Side-chain replacements in a minibinder against the HigA antitoxin

The target is a bacterial HigA family addiction module antitoxin, or possibly one domain of it: MKKLMNVHPGEILSDVIEELGISTYRLAKETHIPASNLYDIIAGKRGITADISVRLGRFFEQSDQFWLNIQNSYEFRK

The starting binder has 80 residues: PSEEIKEKIKEIKERIEAMKKALKNKELVRVLKQIPIVSVLIVGLLKKFELSPETRKEVMDLQAQLEKVANDMLEELMKQ

This is the structural model for those sequences.
Amino acid sequence: MKKLMNVHPGEILSDVIEELGISTYRLAKETHIPASNLYDIIAGKRGITADISVRLGRFFEQSDQFWLNIQNSYEFRK
Amino acid sequence: PSEEIKEKIKEIKERIEAMKKALKNKELVRVLKQIPIVSVLIVGLLKKFELSPETRKEVMDLQAQLEKVANDMLEELMKQ
């Protein structure tokens, strides 16, 4: 049985924006999330909060909870 | 529909088929990464282009397929 192997949500976010050709700086500008917070999330140093999840969800056309659900799944497994 | 629109629709279809295959193989991280990517591509088509009613229906059908794959992925995740 395959499962999420404790992948930090920042790694997923990094892969997504790389695929879309969007820089971390541009994502920060478009979402109004401080760039330092995004860089820390991508580096695995900071988790995704509810507020950040809402902002990312609006940019990626996902539910407000999409990224927070990934974060919560990671926290249950670590 | 323009060649740009046709190419974007083809890409979306290919990504959704890859997601379905990955889900069958329980490659959930791969499916999870594609959900926001494909969603941005679909909404971009709906917002950036003047689509004929026929083409708009085709893109909305792809959106529904994405929603189904995403829901199936969540069900599989709940088994983990």
């Amino acid at each position: 049985m395959k499962k999420l192997m404790n992948v930090h949500p920042g790694e997923i976010l990094s892969d997504v924006i790389e695929e879309l050709g969007i820089s971390t700086y541009r994502l920060a500008k478009e979402t109004h999330i401080p760039a330092s917070n995004l860089y820390d999330i991508i580096a695995g140093k900071r988790g995704i909060t509810a507020d950040i999840s809402v902002r990312l969800g609006r940019f990626f056309e996902q539910s407000d909870q999409f990224w927070l659900n990934i974060q919560n799944s990671y926290e249950f497994r670590k | 529909p323009s060649e740009e629109i046709k190419e974007k629709i083809k890409e979306i279809k290919e990504r959704i088929e890859a997601m379905k295959k990955a889900l069958k193989n329980k490659e959930l991280v791969r499916v999870l990464k594609q959900i926001p990517i494909v969603s941005v591509l679909i909404v971009g088509l709906l917002k950036k282009f003047e689509l004929s009613p026929e083409t708009r229906k085709e893109v909305m059908d792809l959106q529904a397929q994405l929603e189904k794959v995403a829901n199936d992925m969540l069900e599989e995740l709940m088994k983990q």

The site is a mostly helical surface with a hydrophobic centre, formed by target Ile12, Val16, Leu20, Phe60, Phe66 and Ile70. The binder covers it with Leu32, Ile35, Pro36, Ile37 and Val40 of its second helix. Along one polar edge, binder Arg15 and Lys33 form salt bridges with target Glu19 and Asp15, respectively. Along another, binder Ser39 hydrogen-bonds to target Gln62 and the backbone of Glu61. All structures and binding effects here are model predictions, not experimental findings.

1. Replacing binder Leu32 with Tyr yields a design predicted to grip the target far less firmly than the starting one. Leucine sits against target Ile12, Phe66 and Ile70, whereas with tyrosine the binder cannot be placed reliably. A plausible reading is that this nonpolar pocket cannot accommodate a large ring tipped with a hydroxyl. The starting design remains the running best.

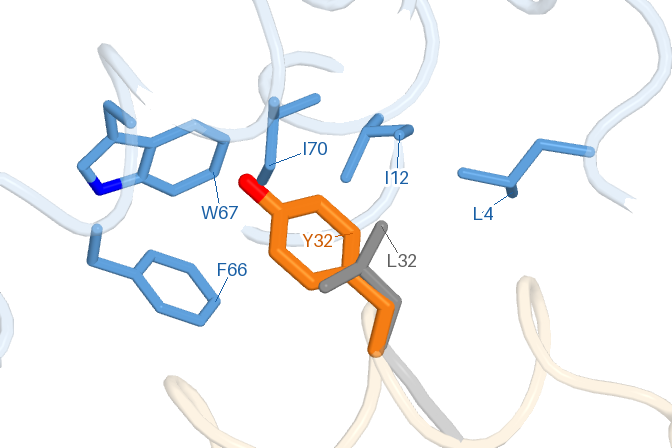
Leu32 to Tyr, laid onto the earlier pose, with the old side chain gray, the new one orange, and target Leu4, Ile12, Phe66, Trp67 and Ile70 blue. Throughout, dashed lines are the polar contacts of just the one model drawn; the text follows the consensus of the predictions, so the two can differ.

2. With Lys26 to Met, Ile37 to Phe and Val43 to Arg introduced together, the binder's predicted affinity falls. Met26, in a loop, only grazes target Lys3 and Leu4. Phe37 keeps isoleucine's contacts with target Glu19 and Leu20 but loses Val16. Arg43 adds a salt bridge to target Glu61 and a hydrogen bond to the backbone of Phe59. Poorer central packing may outweigh these polar gains, but no single replacement can be blamed. None is kept.

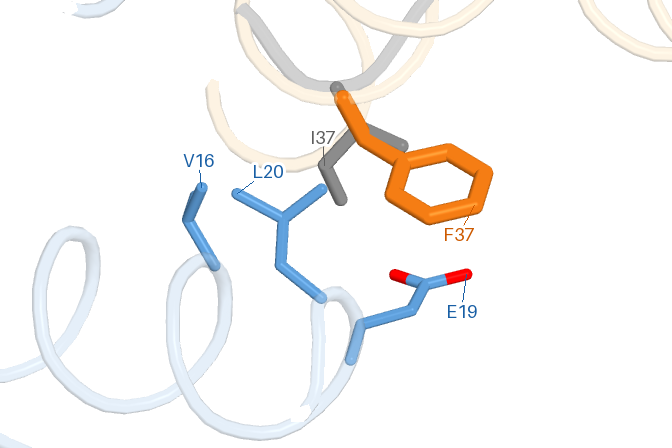
Ile37 to Phe, with target Val16, Glu19 and Leu20.

3. For Val29 to Ile, early in the binder's second helix, the model expects binding to hold. The side chain trades target Leu4 for Met5, while binder Leu32 loses touch with target Ile12. The extra carbon seems merely to rearrange the packing, and valine stays.

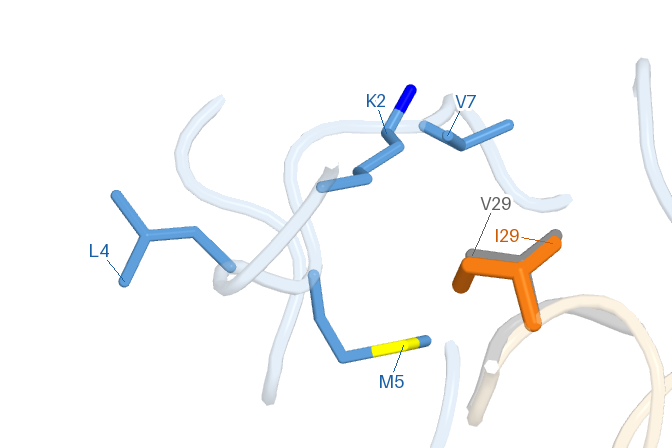
Val29 to Ile, with target Lys2, Leu4, Met5 and Val7.

4. Lys26 to His yields a binder predicted to grip just as firmly as the running best. Neither side chain makes lasting contact with the target from this loop, which fits the unchanged outcome. Lysine stays.

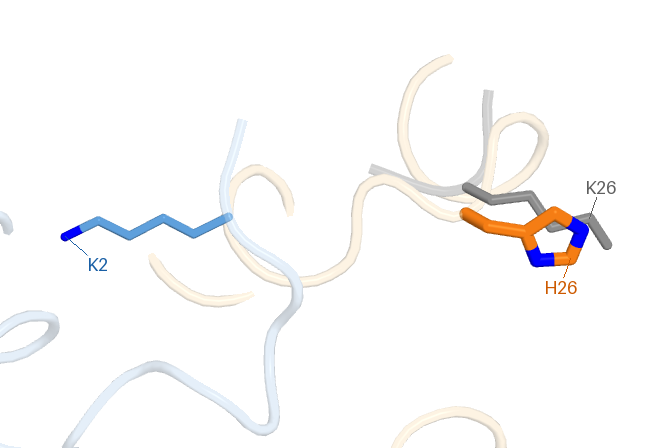
Lys26 to His, with target Lys2.

5. With Gln80 to Leu at the binder's C-terminus, computed affinity holds steady. Glutamine only brushes target Arg77, while leucine rests against it. A contact at a presumably mobile chain end may be worth little, and the replacement is not kept.

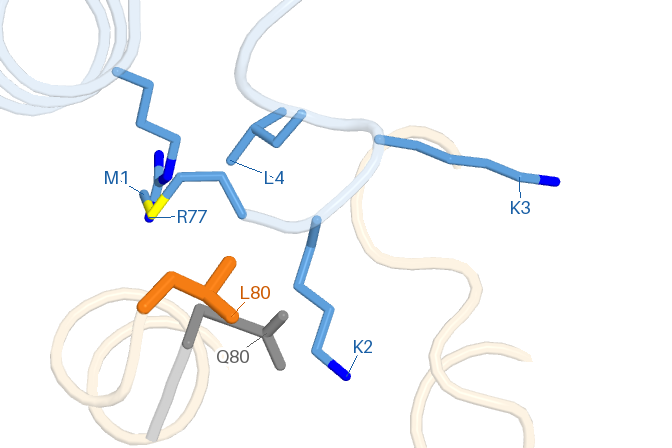
Gln80 to Leu, with target Met1 through Leu4 and Arg77.

6. For Glu75 to Lys, in the binder's third helix, the model expects binding to rise. Neither residue steadily touches the target, so contacts do not explain the gain. Reversing the charge might suit a site bordered by the target's acidic Asp15, Glu19 and Glu61, or might help the binder's own fold. This design becomes the running best.

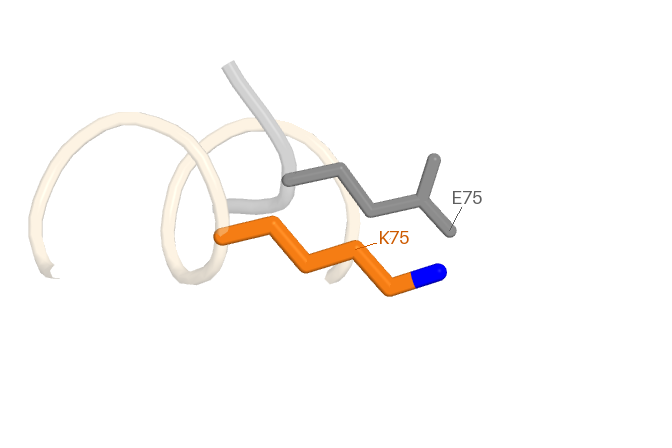
Glu75 to Lys, with no target residue near enough to draw.

7. Leu77 to Met, also in the third helix, yields a binder expected to grip about as firmly as the running best. Both side chains lie against target Leu4, Asn69 and Ser73, so one medium-sized nonpolar residue apparently stands in for the other. Leucine stays.

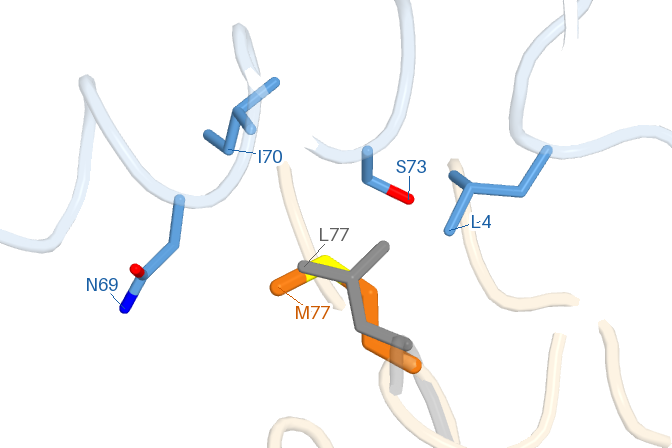
Leu77 to Met, with target Leu4, Asn69, Ile70 and Ser73.

8. With Leu77 to Lys introduced, the binder's predicted affinity falls. Lysine still touches target Leu4 and hydrogen-bonds to Ser73, but gives up Asn69. Binder Gln80 also loses its packing and backbone hydrogen bond with target Arg77. Since methionine is tolerated, the likely problem is a charge where nonpolar surface fits better. The running best is unchanged.

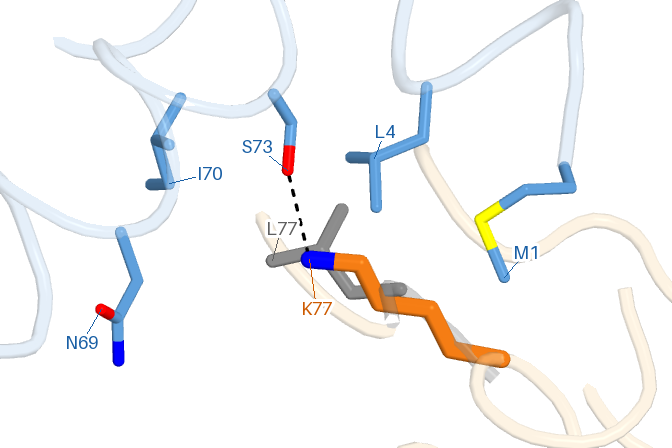
Leu77 to Lys, with target Met1, Leu4, Asn69, Ile70 and Ser73.

9. For Leu28 to Tyr, near the start of the binder's second helix, the model expects stronger binding. Leucine reaches only target Leu4, while tyrosine spans Leu4 and Met5. Binder Leu77 gains contact with target Ile70 and binder Gln80 with target Met5, although binder Leu32 loses target Leu4. The ring probably finds room at this edge that it lacks at position 32. Tyr28 joins Lys75 in the running best.

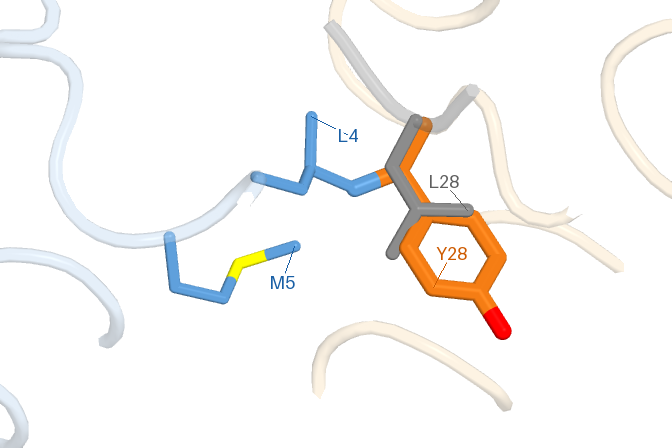
Leu28 to Tyr, with target Leu4 and Met5.

10. Combining Leu32 to Ile, Ile35 to Leu and Val69 to Ile yields a binder predicted to grip more firmly than the running best. Ile32 keeps the contacts with target Ile12, Phe66 and Ile70. Leu35 still meets target Phe66 and adds a hydrogen bond from its own backbone to target Gln62. Binder position 69 has no stable target contact before or after. Elsewhere, binder Lys33 gains target Ile12, while binder Tyr28, Ser39 and Lys47 lose their links to target Leu4, Gln62 and Glu61, respectively. This comparison alone cannot divide the credit, and all three replacements are carried forward.

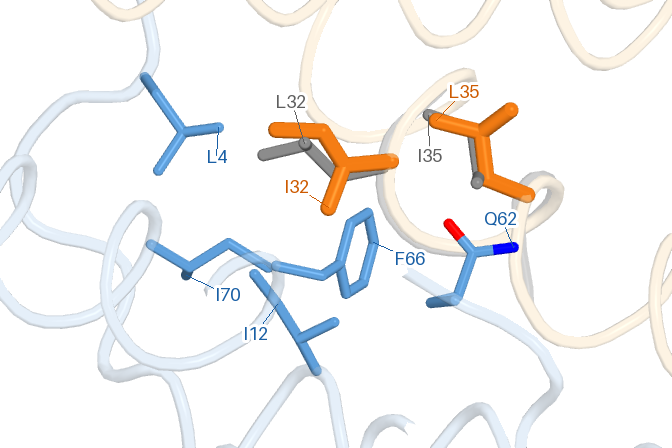
Leu32 to Ile and Ile35 to Leu, with target Leu4, Ile12, Gln62, Phe66 and Ile70.

11. With Ser39 to Phe in the second helix, the binder's modelled affinity falls sharply. Serine hydrogen-bonds to the backbone of target Glu61. Phenylalanine has no hydroxyl to do so, and instead meets target Val16, Phe60, Gln62 and Trp67 in a shifted pose. Binder Val40 and Val43 find new contacts, but binder Arg15 loses its salt bridge to target Glu19, and binder Ile32 leaves target Ile12 and Ile70. The ring appears to lever the helix out of its seat, so local gains can mislead. Serine stays.

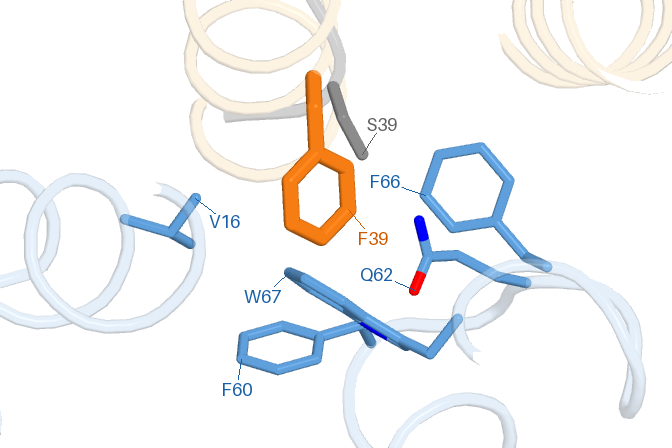
Ser39 to Phe, with the old binder laid onto the new pose beside target Val16, Phe60, Gln62, Phe66 and Trp67.

12. For binder Leu35 to Ile, which reverses one part of design 10, the model expects binding to fall. Isoleucine touches target Gln62 and Phe66 but lacks the backbone hydrogen bond to Gln62. New hydrogen bonds from binder Ser39, and contact between binder Pro36 and target Trp67, do not compensate. This isolates a benefit of leucine, perhaps because branching farther from the backbone lets target Gln62 approach more favorably. Leu35 stays.

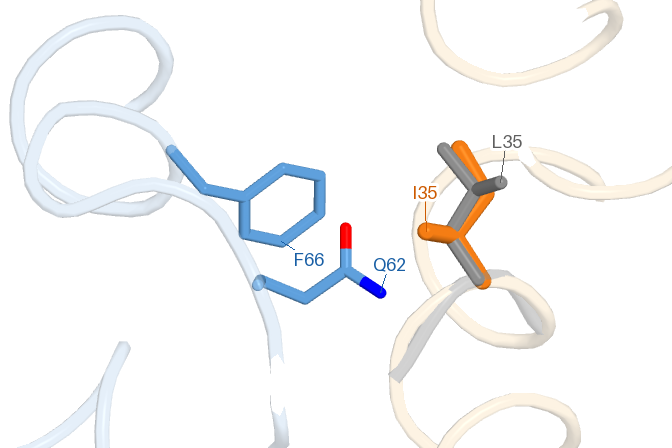
Leu35 to Ile, with target Gln62 and Phe66.

13. Lys33 to His, Pro36 to Val and Val40 to Trp, all in the second helix, yield a binder predicted to grip far less firmly. His33 exchanges the salt bridge with target Asp15 for a hydrogen bond to Glu19, and moves from target Ile12 to Val16. Val36 adds target Trp67 to proline's contacts, and Trp40 adds target Ile22 and Phe59 to valine's. The lost charge pair or crowding at the centre could be responsible, but the effects cannot be separated. None is kept.

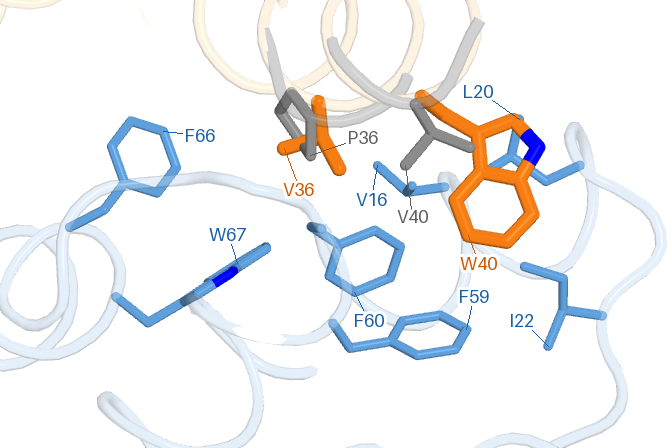
Pro36 to Val and Val40 to Trp, with target Val16, Leu20, Ile22, Phe59, Phe60, Phe66 and Trp67.

14. With Ile32 to Leu, another reversal from design 10, the binder's predicted affinity holds steady. Leucine covers the same target Ile12, Phe66 and Ile70 and also reaches Met5, while binder Leu77 picks up target Asn69. The pocket seems to accept either isomer, so this position probably contributes little to the gain in design 10. Ile32 stays.

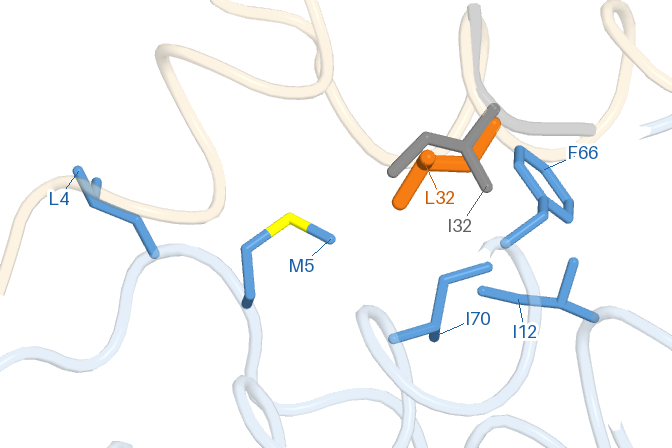
Ile32 to Leu, with target Leu4, Met5, Ile12, Phe66 and Ile70.

15. For Met78 to Leu, in the binder's third helix, the model expects binding to hold. Methionine only skims target Asn69, and leucine makes no lasting contact, so there seems little to lose. Methionine stays.

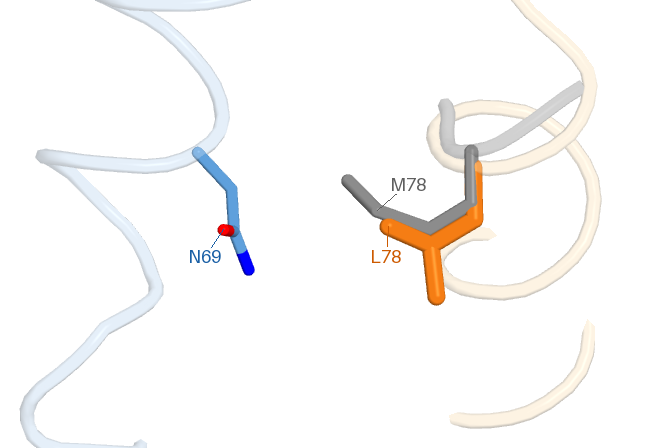
Met78 to Leu, with target Asn69.

16. Val43 to His, late in the second helix, yields a binder predicted to grip about as firmly as the running best. Both residues lean on target Glu61, and binder Lys47 regains its salt bridge with that glutamate. Such a pair at the rim may add little because water competes for both charges. Valine stays.

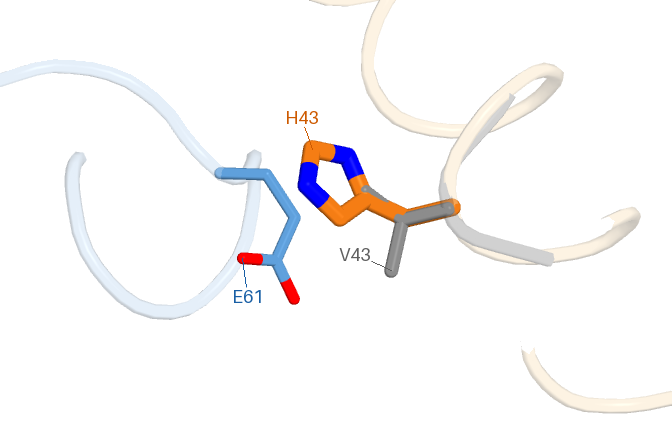
Val43 to His, with target Glu61.

The best binder overall is design 10, which carries Leu28 to Tyr, Leu32 to Ile, Ile35 to Leu, Val69 to Ile and Glu75 to Lys. It is predicted to bind far better than the starting design, with a confidently modelled interface. Its sequence is: PSEEIKEKIKEIKERIEAMKKALKNKEYVRVIKQLPIVSVLIVGLLKKFELSPETRKEVMDLQAQLEKIANDMLKELMKQ

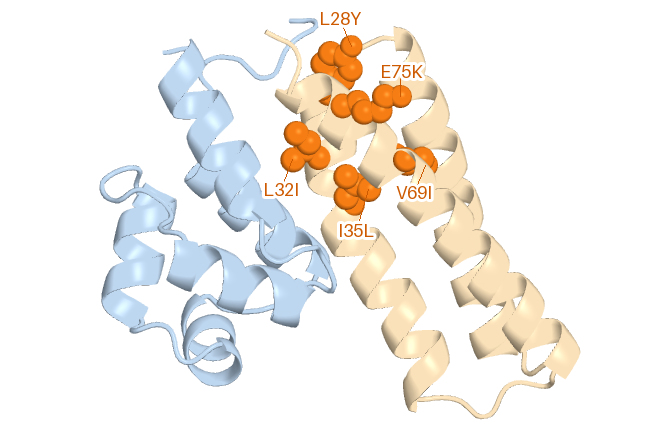
The whole final complex, with the target pale blue, the binder pale orange and the side chains that differ from the start as orange spheres.

Against this target, the predictions favor a helix that lays modest nonpolar side chains across the hydrophobic centre. Binder position 32 takes Ile or Leu against target Ile12, Phe66 and Ile70. Position 35 prefers Leu to Ile, pairing contact on target Phe66 with a backbone hydrogen bond to Gln62. Binder Pro36, Ile37 and Val40 cover target Val16, Leu20 and Phe60, although their individual needs are uncertain because they change only in groups. Around this core, the best design keeps the small, polar Ser39 at the backbone of target Glu61, and the positive Arg15 and Lys33 opposite target Glu19 and Asp15.

Farther out, the predictions favor Tyr at binder position 28, beside the target's N-terminal loop (Lys3 in the final model), Lys over Glu at 75 despite no steady contact, and Leu or Met over Lys at 77. They most clearly disfavor Tyr at 32, Phe at 39 and the combination of His33, Val36 and Trp40. At the centre of this site, touching more of the target appears to matter less than keeping the helix seated.